The target is a cell wall hydrolase from Acutalibacter muris, possibly a single domain of it.

Target sequence: MYGAPPSAEVSAPAASMAPAPTPAATPEPEPVSRYAAVELTEEDAYTLACLVYHEARGEPFEGQAAVVEVVFNRCLSDAFPDTVEEVVFQKYGDVWQFSPAPYLYTAEPSEVQYSAVMYAYNAEEPVVTPETVFFSTEPYNEHITAIIGNHYFCEIGG

Starting minibinder sequence: MKKNKRKWTRKELAKYSVKYFKRFKENPDSESPSADEAYFALSKLLKRYAKYYGMTLEEFLKKF

Structure prediction before any mutation:
């Protein structure tokens, strides 16, 4: 006989934890993340955390989330590959689109980087526009959509 | 739209976000200049999940 678990009915599942069956407990419409169509596995989350580590670990948190959003925007764009892995390791000719790609997994991402990945993926309030597909420390082009920390975020220009 | 390979349900998103939040609490990165911002942003997100499920954040984190 273990000390009886408190008669708080800890062994009775859930009577006190049964959420009130709250058919009205959904006070808001189910939000749909802009990025819900992007496949994200735990391996993809690690890949993105590593990318953010190399590209933005010294940036404000919103800037770290915005880097993740750029990858997702590419996944959703017809101009880029469909998956996180393909986007992060994309080359045009012999040029890596993300310069850390050949040494990506040397990163030691912290929970800040993983948090940026999850914050971006849940993007009810995205940090950048859907058209934002570039970031750089100097403006990539004149079509700047956001400036966060040391990064200029850009869309494809004319 | 790109082809759907997998869509995350709201519940899956909540569970994954809780997983990383718990790891963050257990292993805080006090050396990162963004740690406080990350903690605040993720807890704000999780409070919205808890509200969606009709519970406090504390209850939500225990359940998920």
């Amino acid at each position: 006989m273990y000390g009886a678990p408190p008669s708080a009915e800890v062994s009775a599942p859930a009577a006190s934890m049964a959420p009130a069956p709250t058919p009205a407990a959904t006070p808001e419409p189910e939000p749909v993340s802009r990025y819900a169509a992007v496949e994200l596995t735990e391996e993809d989350a690690y890949t993105l955390a590593c990318l953010v580590y190399h590209e933005a670990r010294g940036e404000p948190f919103e800037g770290q989330a915005a880097v993740v959003e750029v990858v997702f925007n590419r996944c959703l764009s017809d101009a880029f590959p469909d998956t996180v892995e393909e986007v992060v390791f994309q080359k045009y000719g012999d040029v890596w689109q993300f310069s850390p790609a050949p040494y990506l997994y040397t990163a030691e991402p912290s929970e800040v980087q993983y948090s940026a990945v999850m914050y971006a993926y849940n993007a009810e309030e995205p940090v950048v526009t859907p058209e934002t597909v570039f970031f750089s420390t100097e403006p990539y082009n004149e079509h700047i959509t956001a400036i966060i920390g040391n990064h200029y975020f850009c869309e494809i220009g004319g | 739209m790109k082809k759907n390979k997998r869509k995350w349900t709201r519940k899956e998103l909540a569970k994954y976000s809780v997983k990383y939040f718990k790891r963050f609490k257990e292993n805080p990165d006090s050396e990162s200049p963004s740690a406080d911002e990350a903690y605040f942003a993720l807890s704000k997100l999780l409070k919205r999940y808890a509200k969606y499920y009709g519970m406090t954040l504390e209850e939500f984190l225990k359940k998920f």

All structures and binding effects described here are computed, not measured.

## Trial 1: A38S

Against the target, the A38S form is predicted to perform worse than the starting design, which remains the incumbent. Ala38, in the binder's second helix, rests against target Phe61 and Val112. The serine variant cannot be placed reliably, so any explanation is tentative, but a hydroxyl probably suits these nonpolar neighbors poorly.

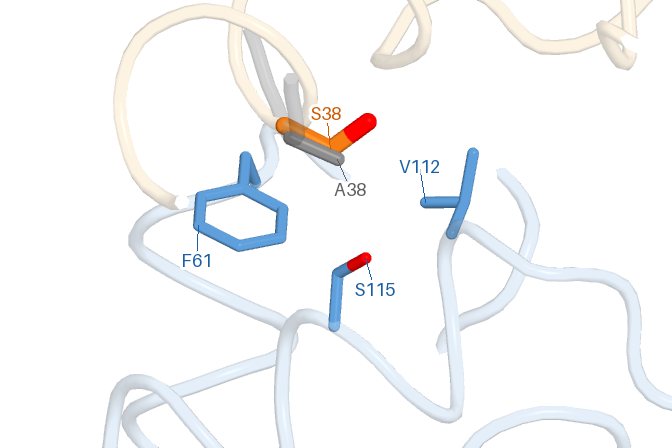
A38S near target Phe61, Val112 and Ser115, with the old side chain gray, the new one orange and target residues blue. Only one of the repeated predictions is pictured each time, with dashes for its possible hydrogen bonds; a bond that most other predictions lack is treated as absent in the text.

## Trial 2: W8M

In a word, the prediction for W8M is better, and by a large margin. Trp8, in the loop before the binder's first helix, touches target Leu40 and hydrogen-bonds to its backbone. Met8 pairs with Leu40 backbone to backbone and also lies against Thr41 and Glu42. A slender, flexible side chain may let the loop settle where a rigid ring cannot.

Elsewhere, binder Lys5 trades target Glu39 for a salt bridge with Glu43, binder Arg48 bonds to the target's Asn122 backbone, and binder Lys2 leaves target Asp82. This variant becomes the incumbent.

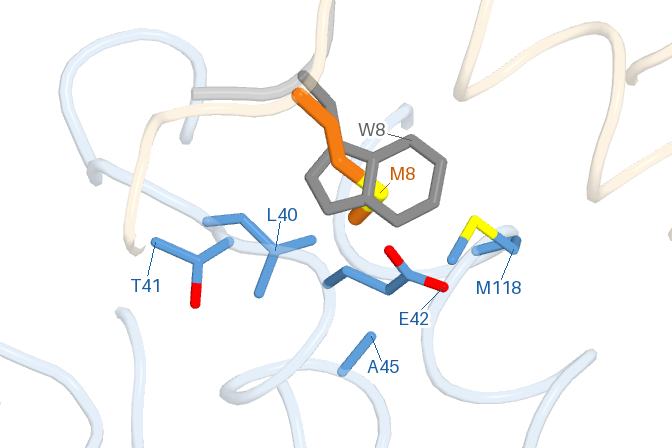
W8M beside target Leu40, Thr41 and Glu42, with the old binder laid onto the new pose.

## Trial 3: Y20F

Y20F leaves predicted affinity about level and is not carried forward. Tyr20, in the binder's first helix, contacts target Tyr114 and Met118, whereas Phe20 contacts Glu111 and Tyr114. Binder Tyr16 picks up target Ala45 and Met118 but loses its hydrogen bond to Glu42. The hydroxyl at position 20 seems dispensable.

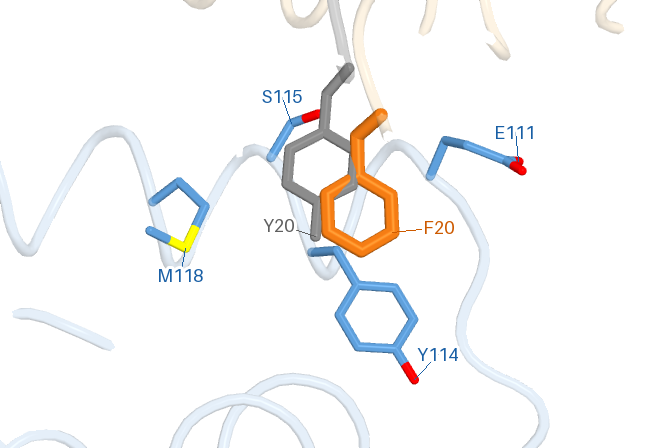
Y20F among target Glu111, Tyr114, Ser115 and Met118.

## Trial 4: K3F+L45R

Applied to this binder, K3F+L45R is predicted to be highly detrimental to binding. Binder Lys3 only grazes target Glu42, while Phe3 meets Glu42, Glu43 and Tyr46. In the second helix, Leu45 touches target Asn122, and Arg45 adds Tyr119 and Ala123, bonding to the Tyr119 backbone.

However, the binder shifts: its Leu13 leaves target Met118, its Ala38 leaves Val112, and its Glu12 comes near the like-charged Glu42. The new contacts may come at the expense of the overall fit, though neither substitution can be blamed alone.

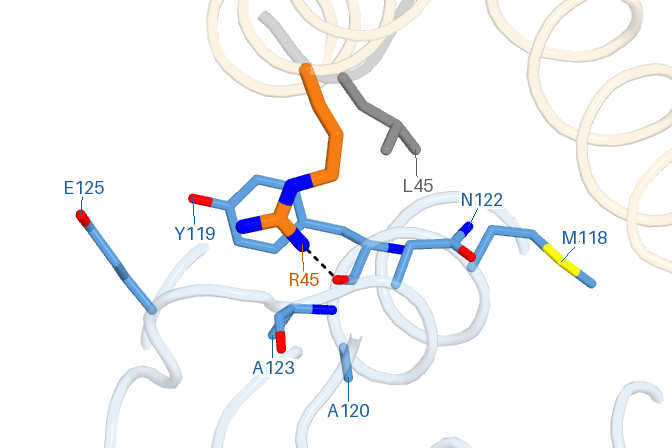
L45R near target Tyr119, Asn122 and Ala123.

## Trial 5: R10L+L42E

For the R10L+L42E variant, the predicted strength of binding falls. Arg10, in the binder's first helix, forms a salt bridge with target Glu30 and a hydrogen bond to the Pro31 backbone. Leu10 touches both but can make neither bond. In the second helix, Glu42 keeps Leu42's contact with target Ser115 and adds a hydrogen bond.

The binder moves, and its Lys5 loses the bridge to target Glu43. Removing a positive charge and adding a negative one plausibly works against so acidic a target.

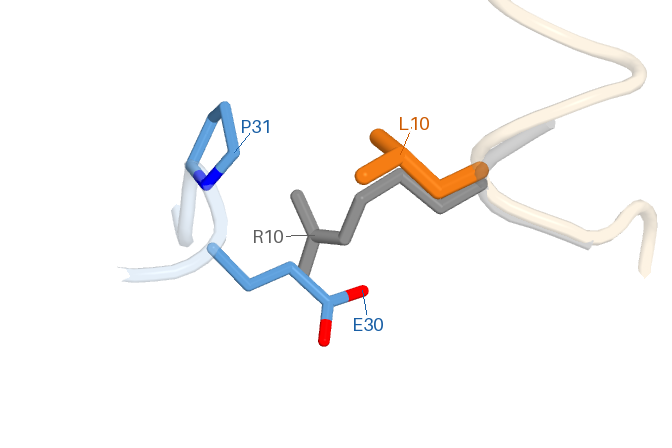
R10L beside target Glu30 and Pro31.

## Trial 6: A38G+A41F

A38G+A41F renders the binder far less potent in the prediction. Gly38 loses target Val112 and only brushes Phe61, while binder Phe41 reaches the same Phe61 and Tyr119 that Ala41 already does. Binder Leu13 and Leu42 come away from target Met118 and Ser115, respectively. Glycine may leave a gap and loosen the helix, phenylalanine may prop the surfaces apart, or both.

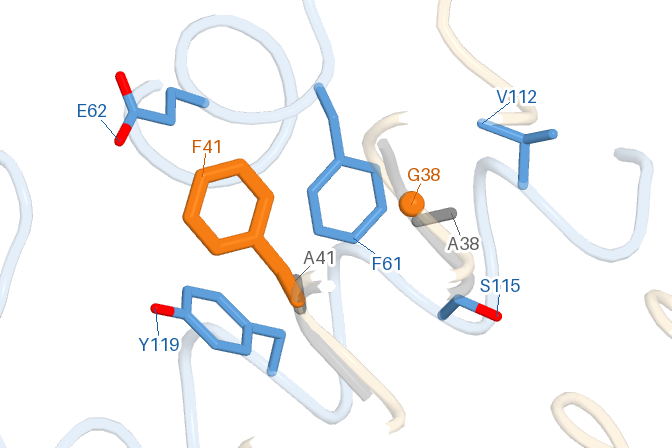
A38G+A41F among target Phe61, Val112, Ser115 and Tyr119.

## Trial 7: M8Y+Y49Q

The M8Y+Y49Q form is expected to bind less well than the incumbent. Binder Tyr8 abandons methionine's hold on target Leu40, Thr41 and Glu42 and lies against Tyr121. As the binder repositions, its Lys5 and Lys7 lose their grip on target Glu43, Ala36 and Glu39, although its Arg10 gains a salt bridge with Glu124.

In the second helix, Gln49 preserves Tyr49's hydrogen bond to target Asn122. Suspicion therefore falls on the ring at position 8, though it is not tested alone.

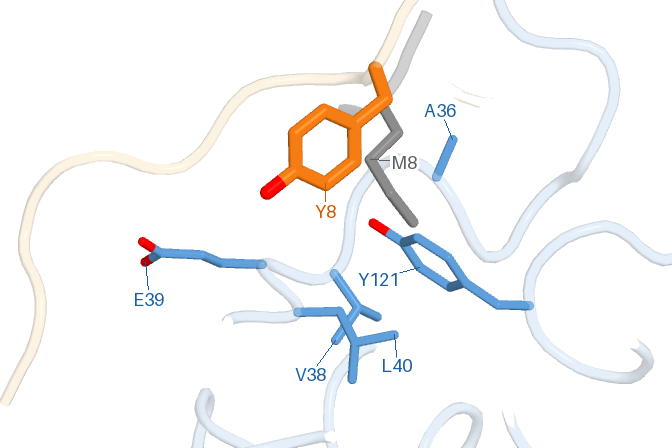
M8Y near target Glu39, Leu40 and Tyr121, with the old binder laid onto the new pose.

## Trial 8: M8L

Summed up in a word, the computed effect of M8L is neutral. Binder Leu8 reproduces the backbone pairing with target Leu40 and the contacts with Thr41 and Glu42, although binder Arg48 loses its bond to the Asn122 backbone. The site appears to favor a medium aliphatic side chain, with no need for sulfur. The incumbent keeps Met8.

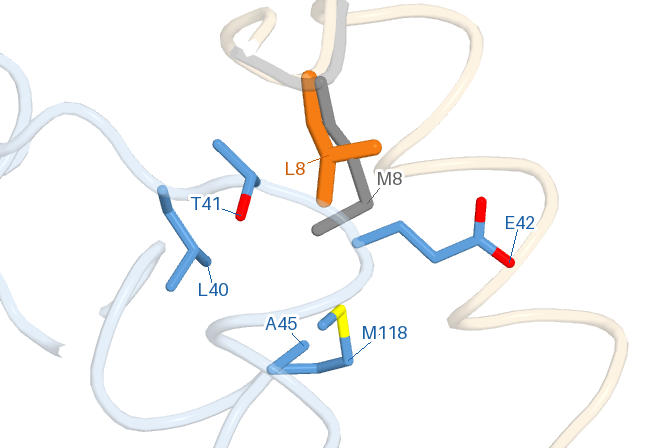
M8L against target Leu40, Thr41 and Glu42.

## Trial 9: E37K+K51Y

With E37K+K51Y, predicted affinity drops sharply. Both sites lie in the binder's second helix. Glu37 touches target Phe61 and hydrogen-bonds to its backbone, while Lys37 keeps only the contact. Lys51 touches target Glu28, but Tyr51 finds no lasting partner. The binder shifts, and its Tyr20 leaves target Met118.

A carboxylate can accept a hydrogen bond from a backbone amide and lysine cannot, which may explain part of the loss. Adding positive charge need not help, even on an acidic target.

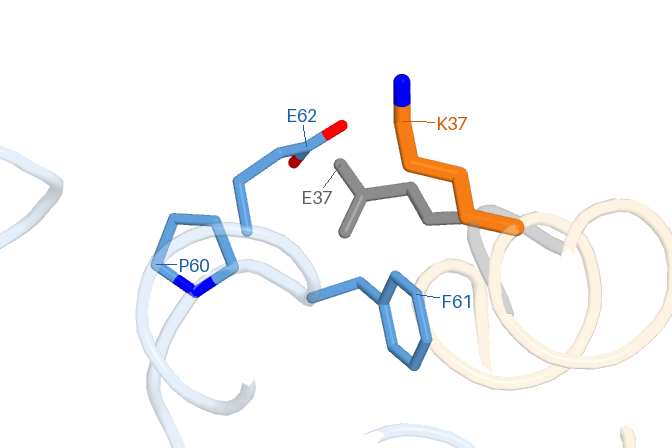
E37K near target Pro60, Phe61 and Glu62.

## Trial 10: M8W+R48Y

M8W+R48Y is predicted to be very harmful to binding. The restored binder Trp8 touches target Leu40 and hydrogen-bonds to Tyr121, but the backbone pairing with Leu40 disappears. In the second helix, Tyr48 gives up arginine's salt bridge with target Glu124 and its bond to the Asn122 backbone, reaching toward Pro29 and Pro31.

The binder moves, and its Ser34 loses a hydrogen bond to the target's Glu59 backbone. Reversing trial 2 could account for much of this, so Tyr48's share is unclear.

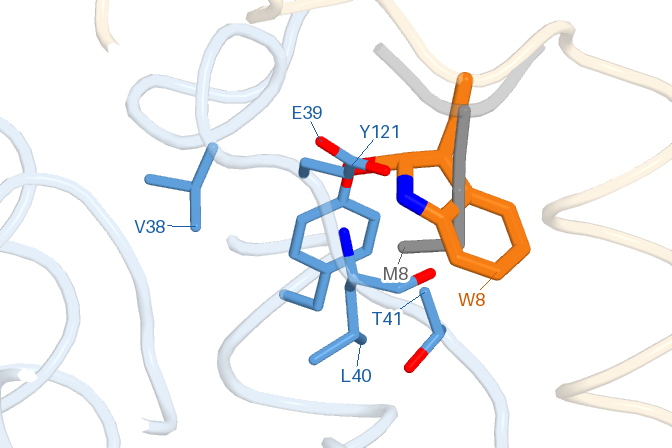
M8W near target Leu40, Thr41 and Tyr121, with the old binder laid onto the new pose.

## Trial 11: Y16I

For the Y16I variant, modelled binding strength holds roughly steady. Tyr16, in the binder's first helix, touches and hydrogen-bonds to target Glu42, and Ile16 retains only the contact. That bond probably contributes little, perhaps because water serves the glutamate equally well. The incumbent is unchanged.

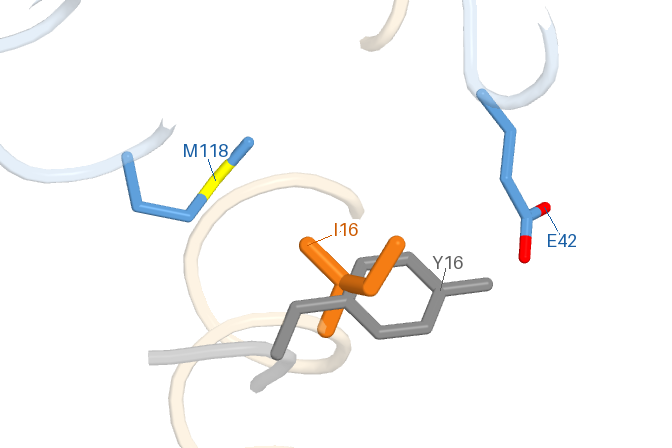
Y16I near target Glu42 and Met118.

## Trial 12: R10H+A38E

R10H+A38E makes the binder much less potent by computation. No trustworthy placement emerges, so the new contacts are unknown. Binder His10 is shorter than arginine and mostly uncharged, making it a poor replacement opposite target Glu30. Binder Glu38 would bring a charge against target Phe61 and Val112, which seems costly given that serine alone fares poorly there.

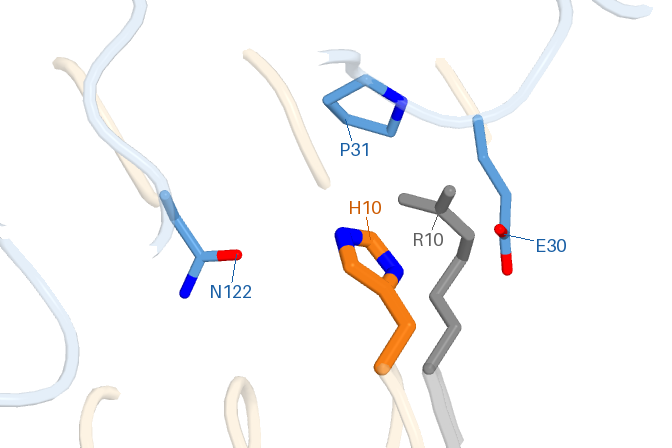
R10H near target Glu30, Pro31 and Asn122.

## Trial 13: F24W+E37R

Against the target, the F24W+E37R form is predicted to perform far worse than the incumbent, and its position is uncertain. Phe24, in the binder's first helix, rests on target Glu111 and Val112, where tryptophan may be too large. Binder Arg37, like lysine, cannot replace glutamate as a hydrogen-bond acceptor at the target's Phe61 backbone. Either substitution could be responsible.

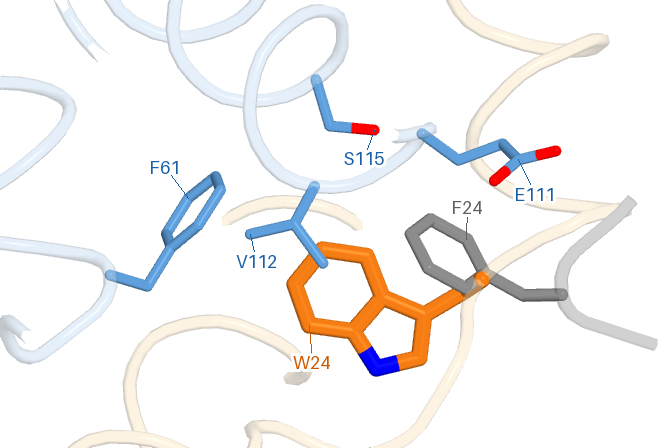
F24W among target Phe61, Glu111, Val112 and Ser115.

## Trial 14: L45V+R48I

The one-word prediction for L45V+R48I is better. In the binder's second helix, Val45 keeps leucine's contact with target Asn122 and adds Tyr119. Ile48 still touches target Glu124, without arginine's salt bridge or its bond to the Asn122 backbone. Binder Tyr16 loses its hydrogen bond to target Glu42 but spreads onto Ala45, Tyr114 and Met118, while binder Arg10 releases target Glu30.

Compact nonpolar side chains may seat the helices well enough to outweigh the lost polar bonds, though the credit cannot be divided. This variant becomes the incumbent.

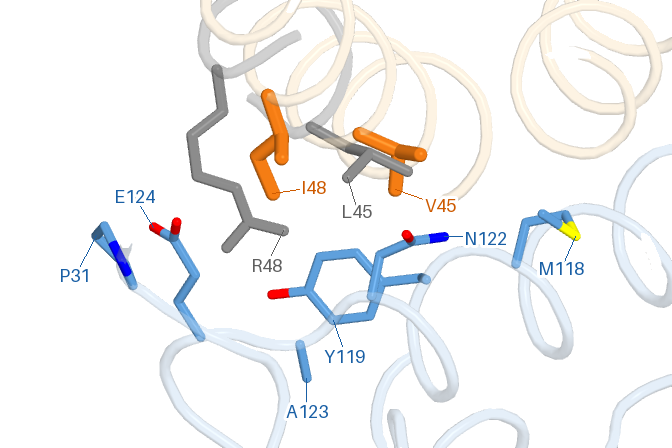
L45V+R48I near target Tyr119, Asn122 and Glu124.

## Trial 15: A41S

A41S sends predicted affinity down, so the incumbent stays. Binder Ser41 touches target Phe61 and Tyr119 just as alanine does, while binder Tyr20 loses target Glu111. The contacts alone explain little. A hydroxyl between aromatic rings may shed water without gaining a bonding partner.

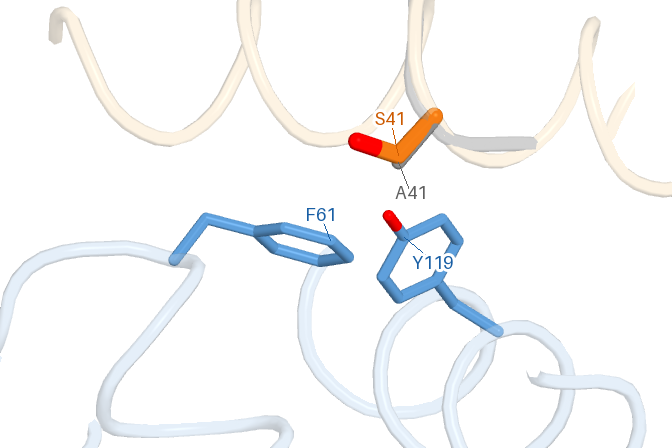
A41S beside target Phe61 and Tyr119.

## Trial 16: N4S

Applied to the incumbent, N4S is predicted to be about neutral for binding and is not kept. Asn4, in the binder's opening loop, has no persistent partner, and Ser4 merely skims target Thr41 and Glu43. Swapping small polar residues at this fringe seems to matter little.

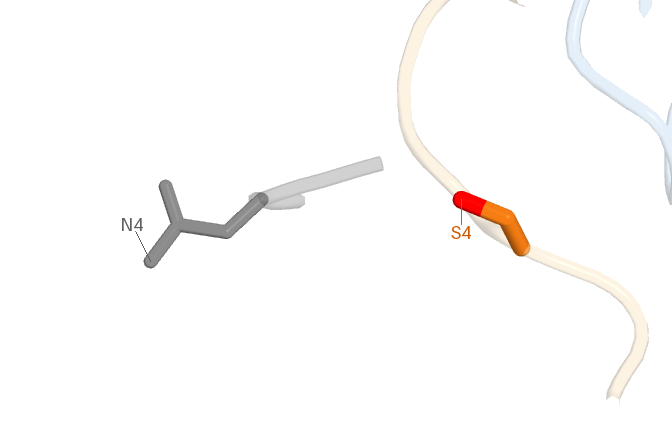
N4S, with the old binder laid onto the new pose and no target residue close enough to draw.

## What the target favors

The best design, from trial 14, carries W8M+L45V+R48I. It is predicted to bind far better than the starting design, with a confidently modelled interface.

Final sequence: MKKNKRKMTRKELAKYSVKYFKRFKENPDSESPSADEAYFALSKVLKIYAKYYGMTLEEFLKKF

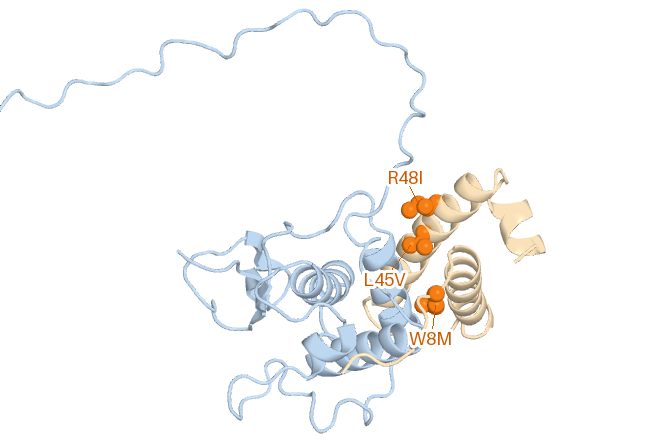
The final complex, with the target pale blue, the binder pale orange and side chains that differ from the start as orange spheres.

The predictions favor a close, largely nonpolar fit around target Phe61, Val112 and Tyr119. Alanine suits binder positions 38 and 41: serine lowers predicted binding at either, and paired substitutions bringing glycine or glutamate to 38, or phenylalanine to 41, fare worse still. Binder Ser34 and Glu37 hydrogen-bond to the target's backbone nearby, and both variants with a positive charge at 37 do poorly. Farther along, binder Val45 and Ile48 are favored together against target Tyr119, Asn122 and Glu124.

In the binder's loop, position 8 does best with methionine or leucine, which allow backbone pairing with target Leu40, while Lys5 supplies a positive charge for target Glu43 and Glu85. In the first helix, binder Leu13, Tyr16, Tyr20 and Phe24 cover the target's Glu111 to Tyr121 stretch, and the tyrosine hydroxyls each appear optional.

The predictions argue against large rings at position 8, polar groups at the alanine sites, and substitutions that gain local contacts while displacing the rest of the binder.